# Fitting a nanobody to a DUF192 domain protein

How do you grip a surface where greasy, polar and charged groups sit side by side? This site, on a DUF192 domain-containing protein from unclassified Actinomycetota, mixes helix and loops, with tryptophan and methionine alongside lysine and aspartates. A binder has to cover nonpolar patches while paying for the water it strips from polar neighbours.

Target: MPEVLAAFPRADILVSGETWTVVIADTPALRSQGLMGVSDLGDLDGMLFVFEADTTVGFWMKDTLIPLDVALFGAEGTLVDLLAMVPCADDPCPTYHPSGRYRYALESAPGAFEGLEPLELVVP

Starting nanobody: QVQLQESGGGLVQPGGSLRLSCAASGSDLSDYLVGWYRQAPGKQREPVAISFSEDTAYYAEPVKGRFTISRDNAQNKVYLQMNSLKPEDTAVYYCWLRHYETMPESWGQGTQVTVSS

Predicted starting complex, target first:
Amino acid sequence: MPEVLAAFPRADILVSGETWTVVIADTPALRSQGLMGVSDLGDLDGMLFVFEADTTVGFWMKDTLIPLDVALFGAEGTLVDLLAMVPCADDPCPTYHPSGRYRYALESAPGAFEGLEPLELVVP
Amino acid sequence: QVQLQESGGGLVQPGGSLRLSCAASGSDLSDYLVGWYRQAPGKQREPVAISFSEDTAYYAEPVKGRFTISRDNAQNKVYLQMNSLKPEDTAVYYCWLRHYETMPESWGQGTQVTVSS
Repeated sequence: MPEVLAAFPRADILVSGETWTVVIADTPALRSQGLMGVSDLGDLDGMLFVFEADTTVGFWMKDTLIPLDVALFGAEGTLVDLLAMVPCADDPCPTYHPSGRYRYALESAPGAFEGLEPLELVVP
Repeated sequence: QVQLQESGGGLVQPGGSLRLSCAASGSDLSDYLVGWYRQAPGKQREPVAISFSEDTAYYAEPVKGRFTISRDNAQNKVYLQMNSLKPEDTAVYYCWLRHYETMPESWGQGTQVTVSS
């Protein structure tokens, strides 16, 4: 696990029935930090962003060193959107906007969601 | 609107130390990511250190073990302690912050650090 993520809670979640080990970003500070400064996820499958209510907050890739795919899920764990994001080389960094309201965002390596049909999230 | 003012830059010999200060006004730093970036002539501005909280920070590889970021939320100040300075640390150093929730970022005007014998 990357050292910069030491303050994040760890959890196991289900992604289309498969167990994923993730870190949880469930506070404004943790969500704002995200994966900034991370060059390798190591033994983690990703980061799960958790909001207290449905949101339309976008994503940016400032100081994020690796490309990421993000899957956006409603409160019931159904897929809302899937976005491919690339590292931001020059300020200002663009914002990636969700296509709808979501409750959870799961960031992972590019291609991590391929072949997962239907793509569904269960947070125990 | 947050306003940022850096201080503490200057000329220092290799191996020396400097402490940069950034005074923030119009904000409560407890709601912000805060950091230091630098830009050498002809290069892109790059992150140096980012404080995610009072206890958690990111450091760029060239400065790990030599630089320490800290914050004083009560006084709305951010610091960068720079030890074992090298000529390649010569740059303009910028204070930076971003609100956790609203994502607008603010930049200082910069302070020059020159490491030269």

The structures are computed, and every change in binding is a prediction, not a measurement. Residues are numbered sequentially along each chain, without an antibody numbering scheme. Each trial makes one mutation in the baseline, the best design so far. The starting nanobody has no reliably modelled pose.

## Trial 1: Y100H

Y100H, in the binder's CDR3 loop, gives a poorer predicted binder. Histidine is smaller and more polar than tyrosine, but neither design docks convincingly, so contacts cannot explain the result.

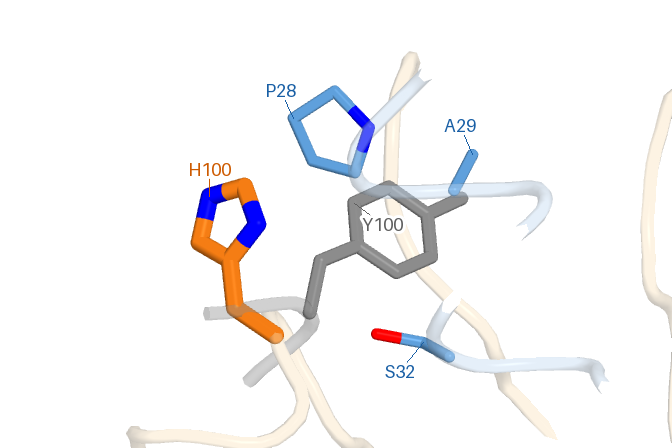
Y100H near target P28, A29 and S32, with the old side chain gray, the new one orange and target residues blue. Here and below, any dashes link polar atoms that lie close in one sampled model; the description keeps to bonds found in a majority of the models.

## Trial 2: L33H

With L33H in CDR1, the nanobody is expected to be a stronger binder. A credible pose emerges, with H33 resting against target S32 and Q33 and hydrogen bonding to S32 and the Q33 backbone. Histidine probably suits this polar stretch of helix because it offers hydrogen bonds that leucine's side chain cannot. The mutation joins the baseline.

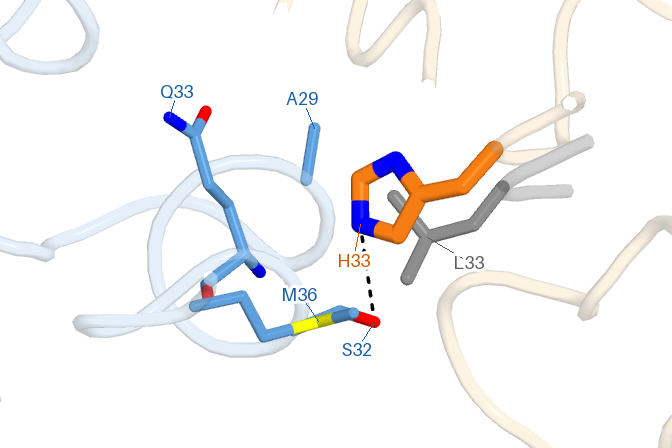
L33H with target A29, S32, Q33 and M36.

## Trial 3: S53V

S53V in CDR2 yields a poorer predicted binder. The serine has no consistent contact with the target, yet with valine the pose becomes uncertain. A branched side chain may disturb the loop's shape, though the contacts offer no explanation.

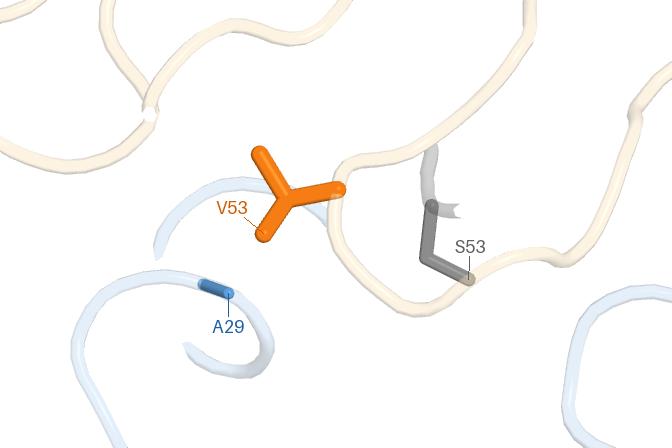
S53V overlaid on the baseline pose, near target A29.

## Trial 4: F52E

Next door, F52E is expected to be a much weaker binder. F52 lies against target Q33 and M36, while the glutamate variant has no dependable pose. A carboxylate is probably a bad substitute for a ring beside methionine's nonpolar side chain.

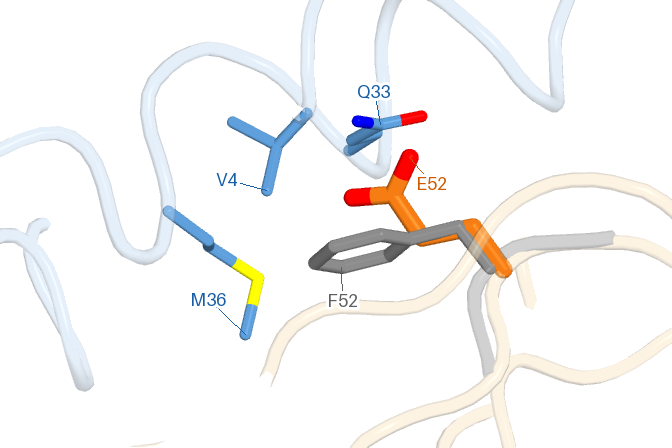
F52E overlaid on the baseline pose, with target V4, Q33 and M36.

## Trial 5: Y100V

Y100V in CDR3 makes a poorer predicted binder. Y100 covers target P28 and A29, and its backbone hydrogen bonds to S32. With valine the model cannot place the nanobody reliably, suggesting that this baseline leans on the ring's broad contact with the helix.

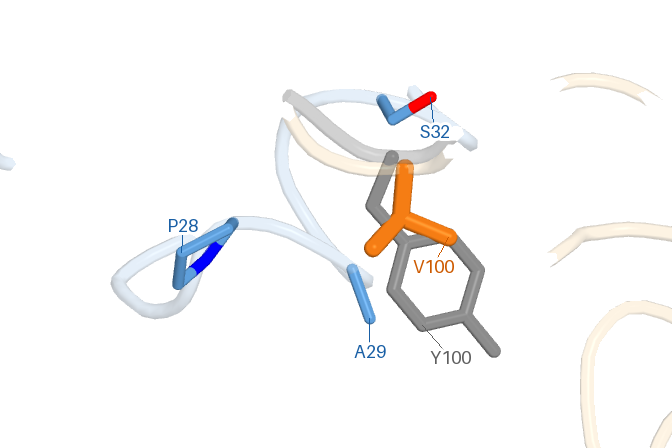
Y100V with target P28, A29 and S32.

## Trial 6: E101L

The neighbouring mutation, E101L, produces a far poorer predicted binder. E101 touches target P28, and leucine might seem a natural partner for proline, but the pose becomes unreliable. That contact alone does not explain why glutamate is preferred.

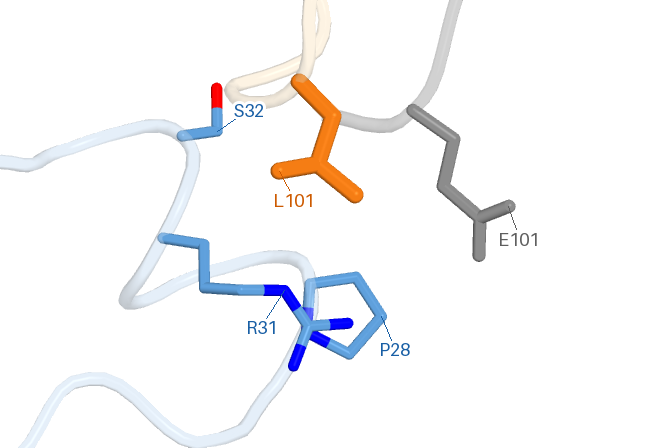
E101L overlaid on the baseline pose, with target P28, R31 and S32.

## Trial 7: R98L

R98L, also in CDR3, is expected to be a much stronger binder. Arginine sits against target W60 and hydrogen bonds to the S32 backbone. Leucine keeps only the W60 contact, plausibly covering the tryptophan without the cost of burying a charge.

The interface also shifts. Binder H33 trades its backbone partner from Q33 to A29, Y100 loses its hydrogen bond to S32, and E54 and M103 gain contacts with target A7 and S32, respectively. L98 is carried forward.

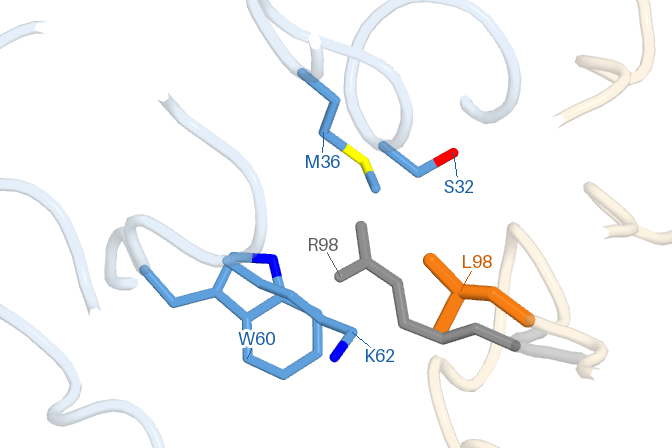
R98L with target S32, M36, W60 and K62.

## Trial 8: T56V

Swapping a hydroxyl for a methyl in CDR2, T56V gives a better predicted binder. Both residues nestle against target V4, but valine gives up threonine's hydrogen bond to its backbone. Meanwhile, binder Y58 gains contact with V4 and H33 recovers its bond to the Q33 backbone. Nonpolar packing seems worth more here than the lost hydrogen bond, and V56 stays.

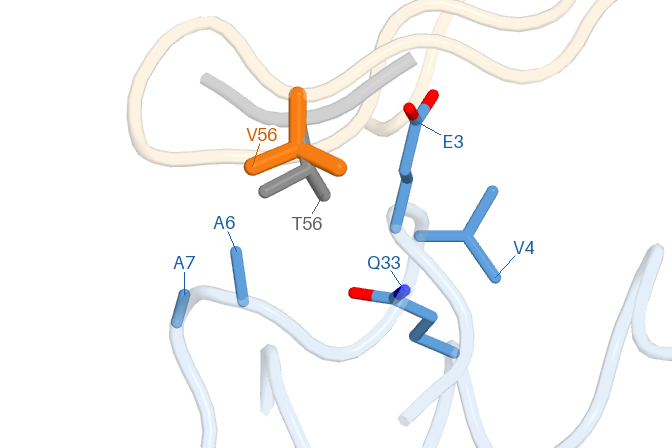
T56V with target E3, V4, A6, A7 and Q33.

## Trial 9: E54V

E54V, in the same loop, is expected to be a weaker binder. Either side chain touches target A7, but with valine, binder H33 loses its hold on Q33 and F52 loses a contact with V4. The cost may come from displacing these neighbours.

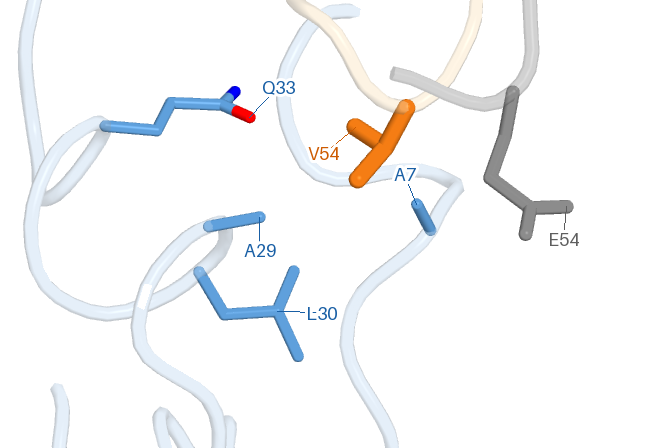
E54V with target A7, A29, L30 and Q33.

## Trial 10: Y100V

On the current baseline, Y100V is an about equally good predicted binder. Valine preserves the contacts with target P28 and A29, although binder F52 and E54 slip away from V4 and A7. Unlike in trial 5, the pose holds, perhaps because L98 and V56 now support it. With no clear gain, Y100 remains.

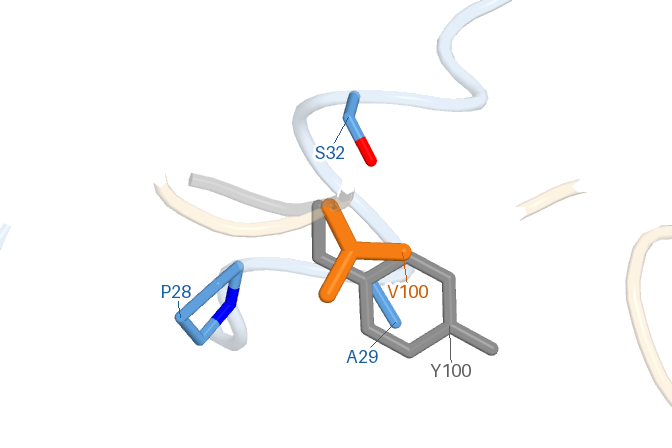
Y100V with target P28, A29 and S32.

## Trial 11: V56S

V56S in CDR2 makes a poorer predicted binder. Serine still touches target V4 and adds hydrogen bonds to its backbone and to Q33, while binder Y58 loses contact with V4. Valine thus outperforms both serine and threonine, suggesting that hydrogen bonds here do not repay the loss of nonpolar surface.

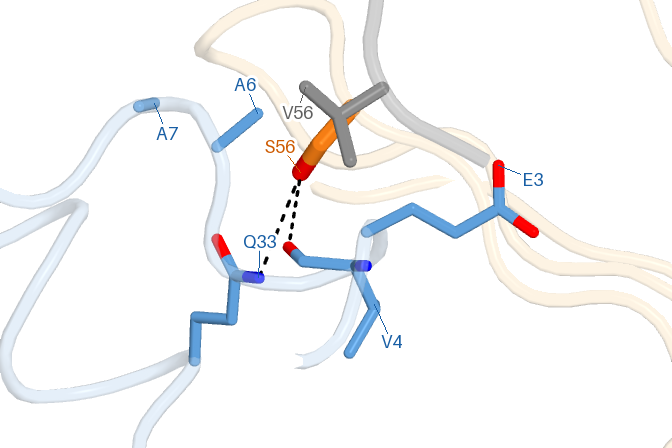
V56S with target E3, V4, A6, A7 and Q33.

## Trial 12: L98V

Shortening this CDR3 side chain with L98V is expected to give a much weaker binder. Valine still meets target W60, but binder H33 loses its hydrogen bond to S32 and E54 leaves A7. Being nonpolar is apparently not enough: leucine's reach and shape may seat the surrounding loops.

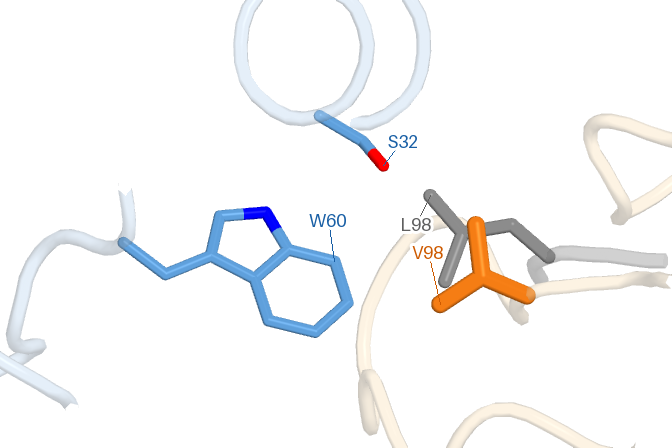
L98V with target S32 and W60.

## Trial 13: Y100A

Y100A in CDR3 is a far poorer predicted binder. The tyrosine's cover over target P28 and A29 gives way to an uncertain pose. Valine is tolerated on this same baseline, so a lone methyl probably offers too little surface.

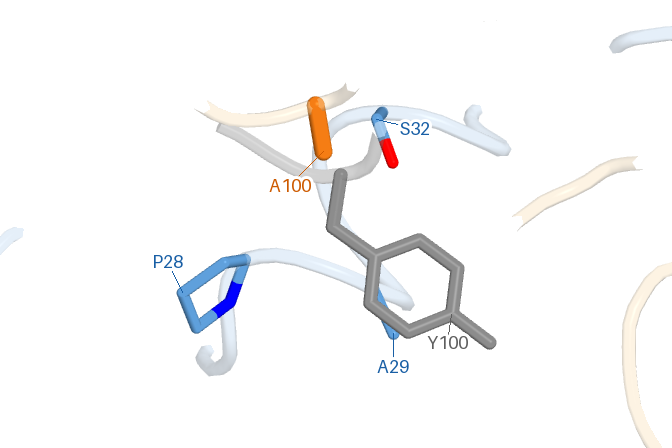
Y100A overlaid on the baseline pose, with target P28, A29 and S32.

## Trial 14: E105G

Further along CDR3, E105G is expected to be a much weaker binder. E105 lies against target W60 and K62 and forms a salt bridge with the lysine, despite the like charge of target D91 nearby. With glycine there is no trustworthy pose. Lost charge pairing, lost packing and a floppier backbone could all contribute.

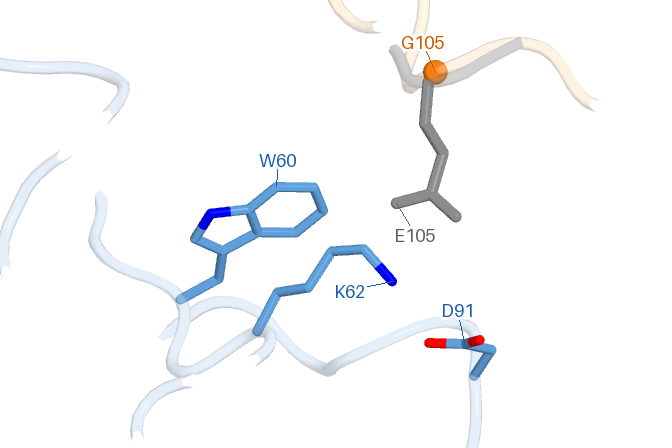
E105G overlaid on the baseline pose, with target W60, K62 and D91.

## Trial 15: Y58F

Removing a hydroxyl from CDR2 with Y58F gives a better predicted binder. Both rings contact target V4 and G37, so the contacts do not reveal the cause. Phenylalanine may avoid partly burying a hydroxyl that has no partner on the target. F58 enters the baseline.

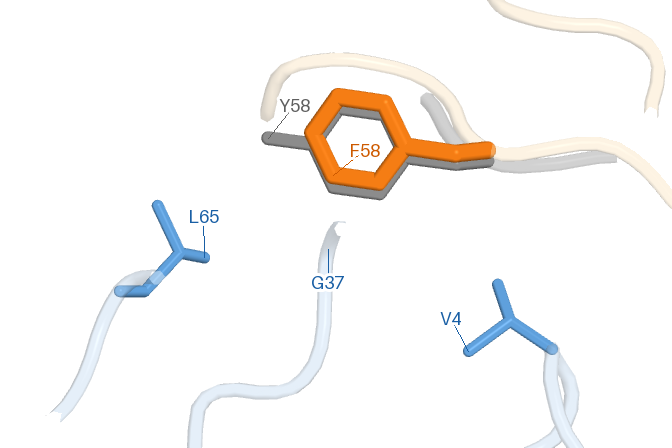
Y58F with target V4, G37 and L65.

## Trial 16: Y100D

Y100D in CDR3 yields a far poorer predicted binder. Tyrosine covers target P28 and A29, whereas the aspartate variant finds no convincing pose. A short, charged side chain likely fits badly against these nonpolar residues.

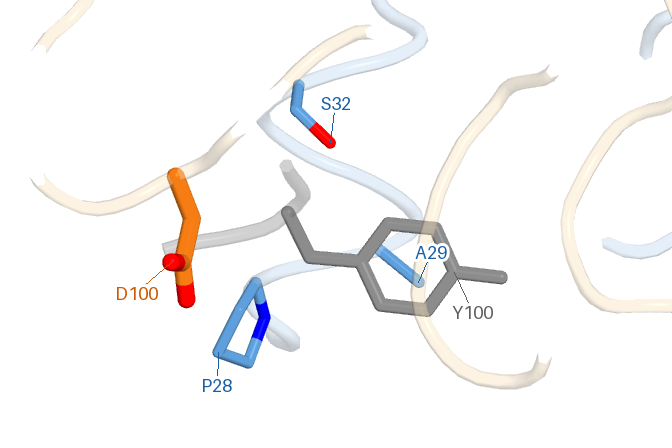
Y100D overlaid on the baseline pose, with target P28, A29 and S32.

## Trial 17: I50Y

With I50Y in CDR2, the nanobody is expected to be a much weaker binder. Isoleucine only grazes target M36 and D63, while tyrosine presses against both and hydrogen bonds to D63. However, binder framework residues Y37 and P47 lose their contacts with K62 and D63, respectively. The larger ring may wedge the framework away from the target.

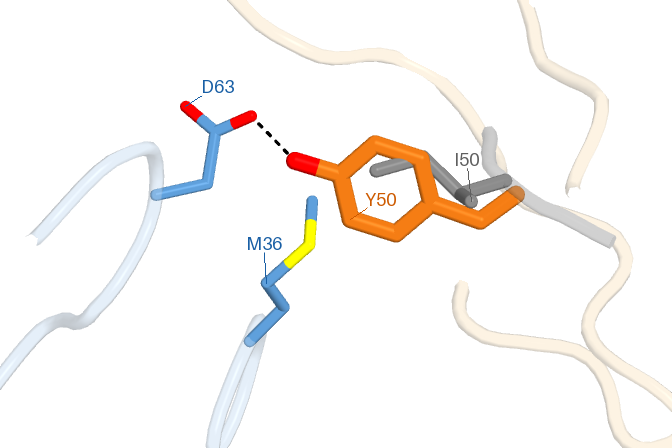
I50Y with target M36 and D63.

## Trial 18: F58L

F58L in CDR2 is expected to be about as strong a binder as the baseline. Leucine keeps the contact with target G37 but loses V4, suggesting that a nonpolar side chain matters more here than a ring. The baseline keeps F58.

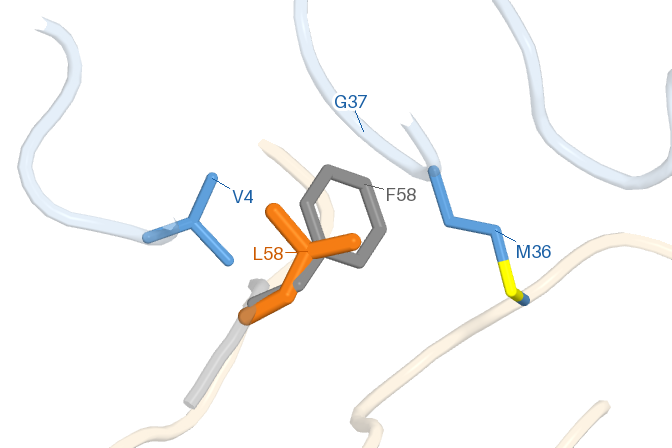
F58L with target V4, M36 and G37.

## The final design

The best design combines L33H, R98L, T56V and Y58F. It is a far better predicted binder than the start, with a confidently modelled interface.

Final nanobody: QVQLQESGGGLVQPGGSLRLSCAASGSDLSDYHVGWYRQAPGKQREPVAISFSEDVAFYAEPVKGRFTISRDNAQNKVYLQMNSLKPEDTAVYYCWLLHYETMPESWGQGTQVTVSS

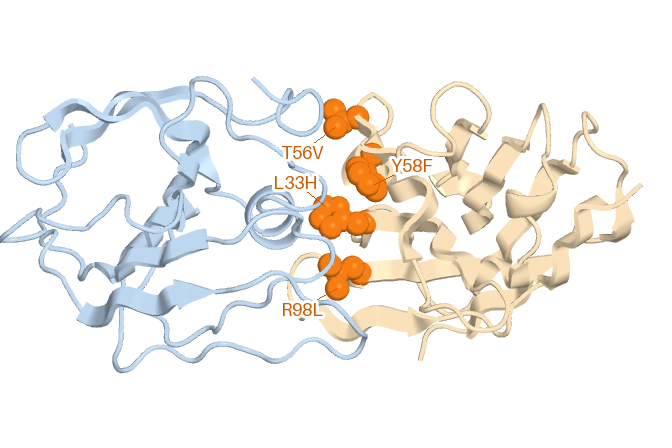
The final complex, with the target pale blue, the binder pale orange and the side chains that differ from the start as orange spheres.

## What this target wants

At the target's helix, the predictions favor histidine at binder position 33, hydrogen bonding to S32 and the backbones of A29 and Q33. Over P28 and A29, position 100 needs some nonpolar bulk: tyrosine serves, as does valine in an improved design, while alanine, aspartate and histidine fare worse.

On the nonpolar patches, they favor leucine at binder position 98 against W60, phenylalanine at 52 against M36 and Q33, valine at 56 against V4, and phenylalanine or leucine at 58 beside G37. Binder W96 and M103 add packing on M36 and W60, respectively, but are untested.

Along the charged edge, the predictions favor keeping binder E105 opposite K62. The modelled framework also contributes, with Y37 hydrogen bonding to target D63, P47 touching it, Q44 hydrogen bonding to D90, and R45 forming a salt bridge with D91.

The predictions argue against charge at binder positions 52, 98 and 100, hydroxyls at 56 and 58, a shorter side chain at 98, a bulky ring at 50, and the greasy replacements tried for S53, E54 and E101. Above all, they favor side chains that fit without dislodging their neighbours, even at the price of a hydrogen bond.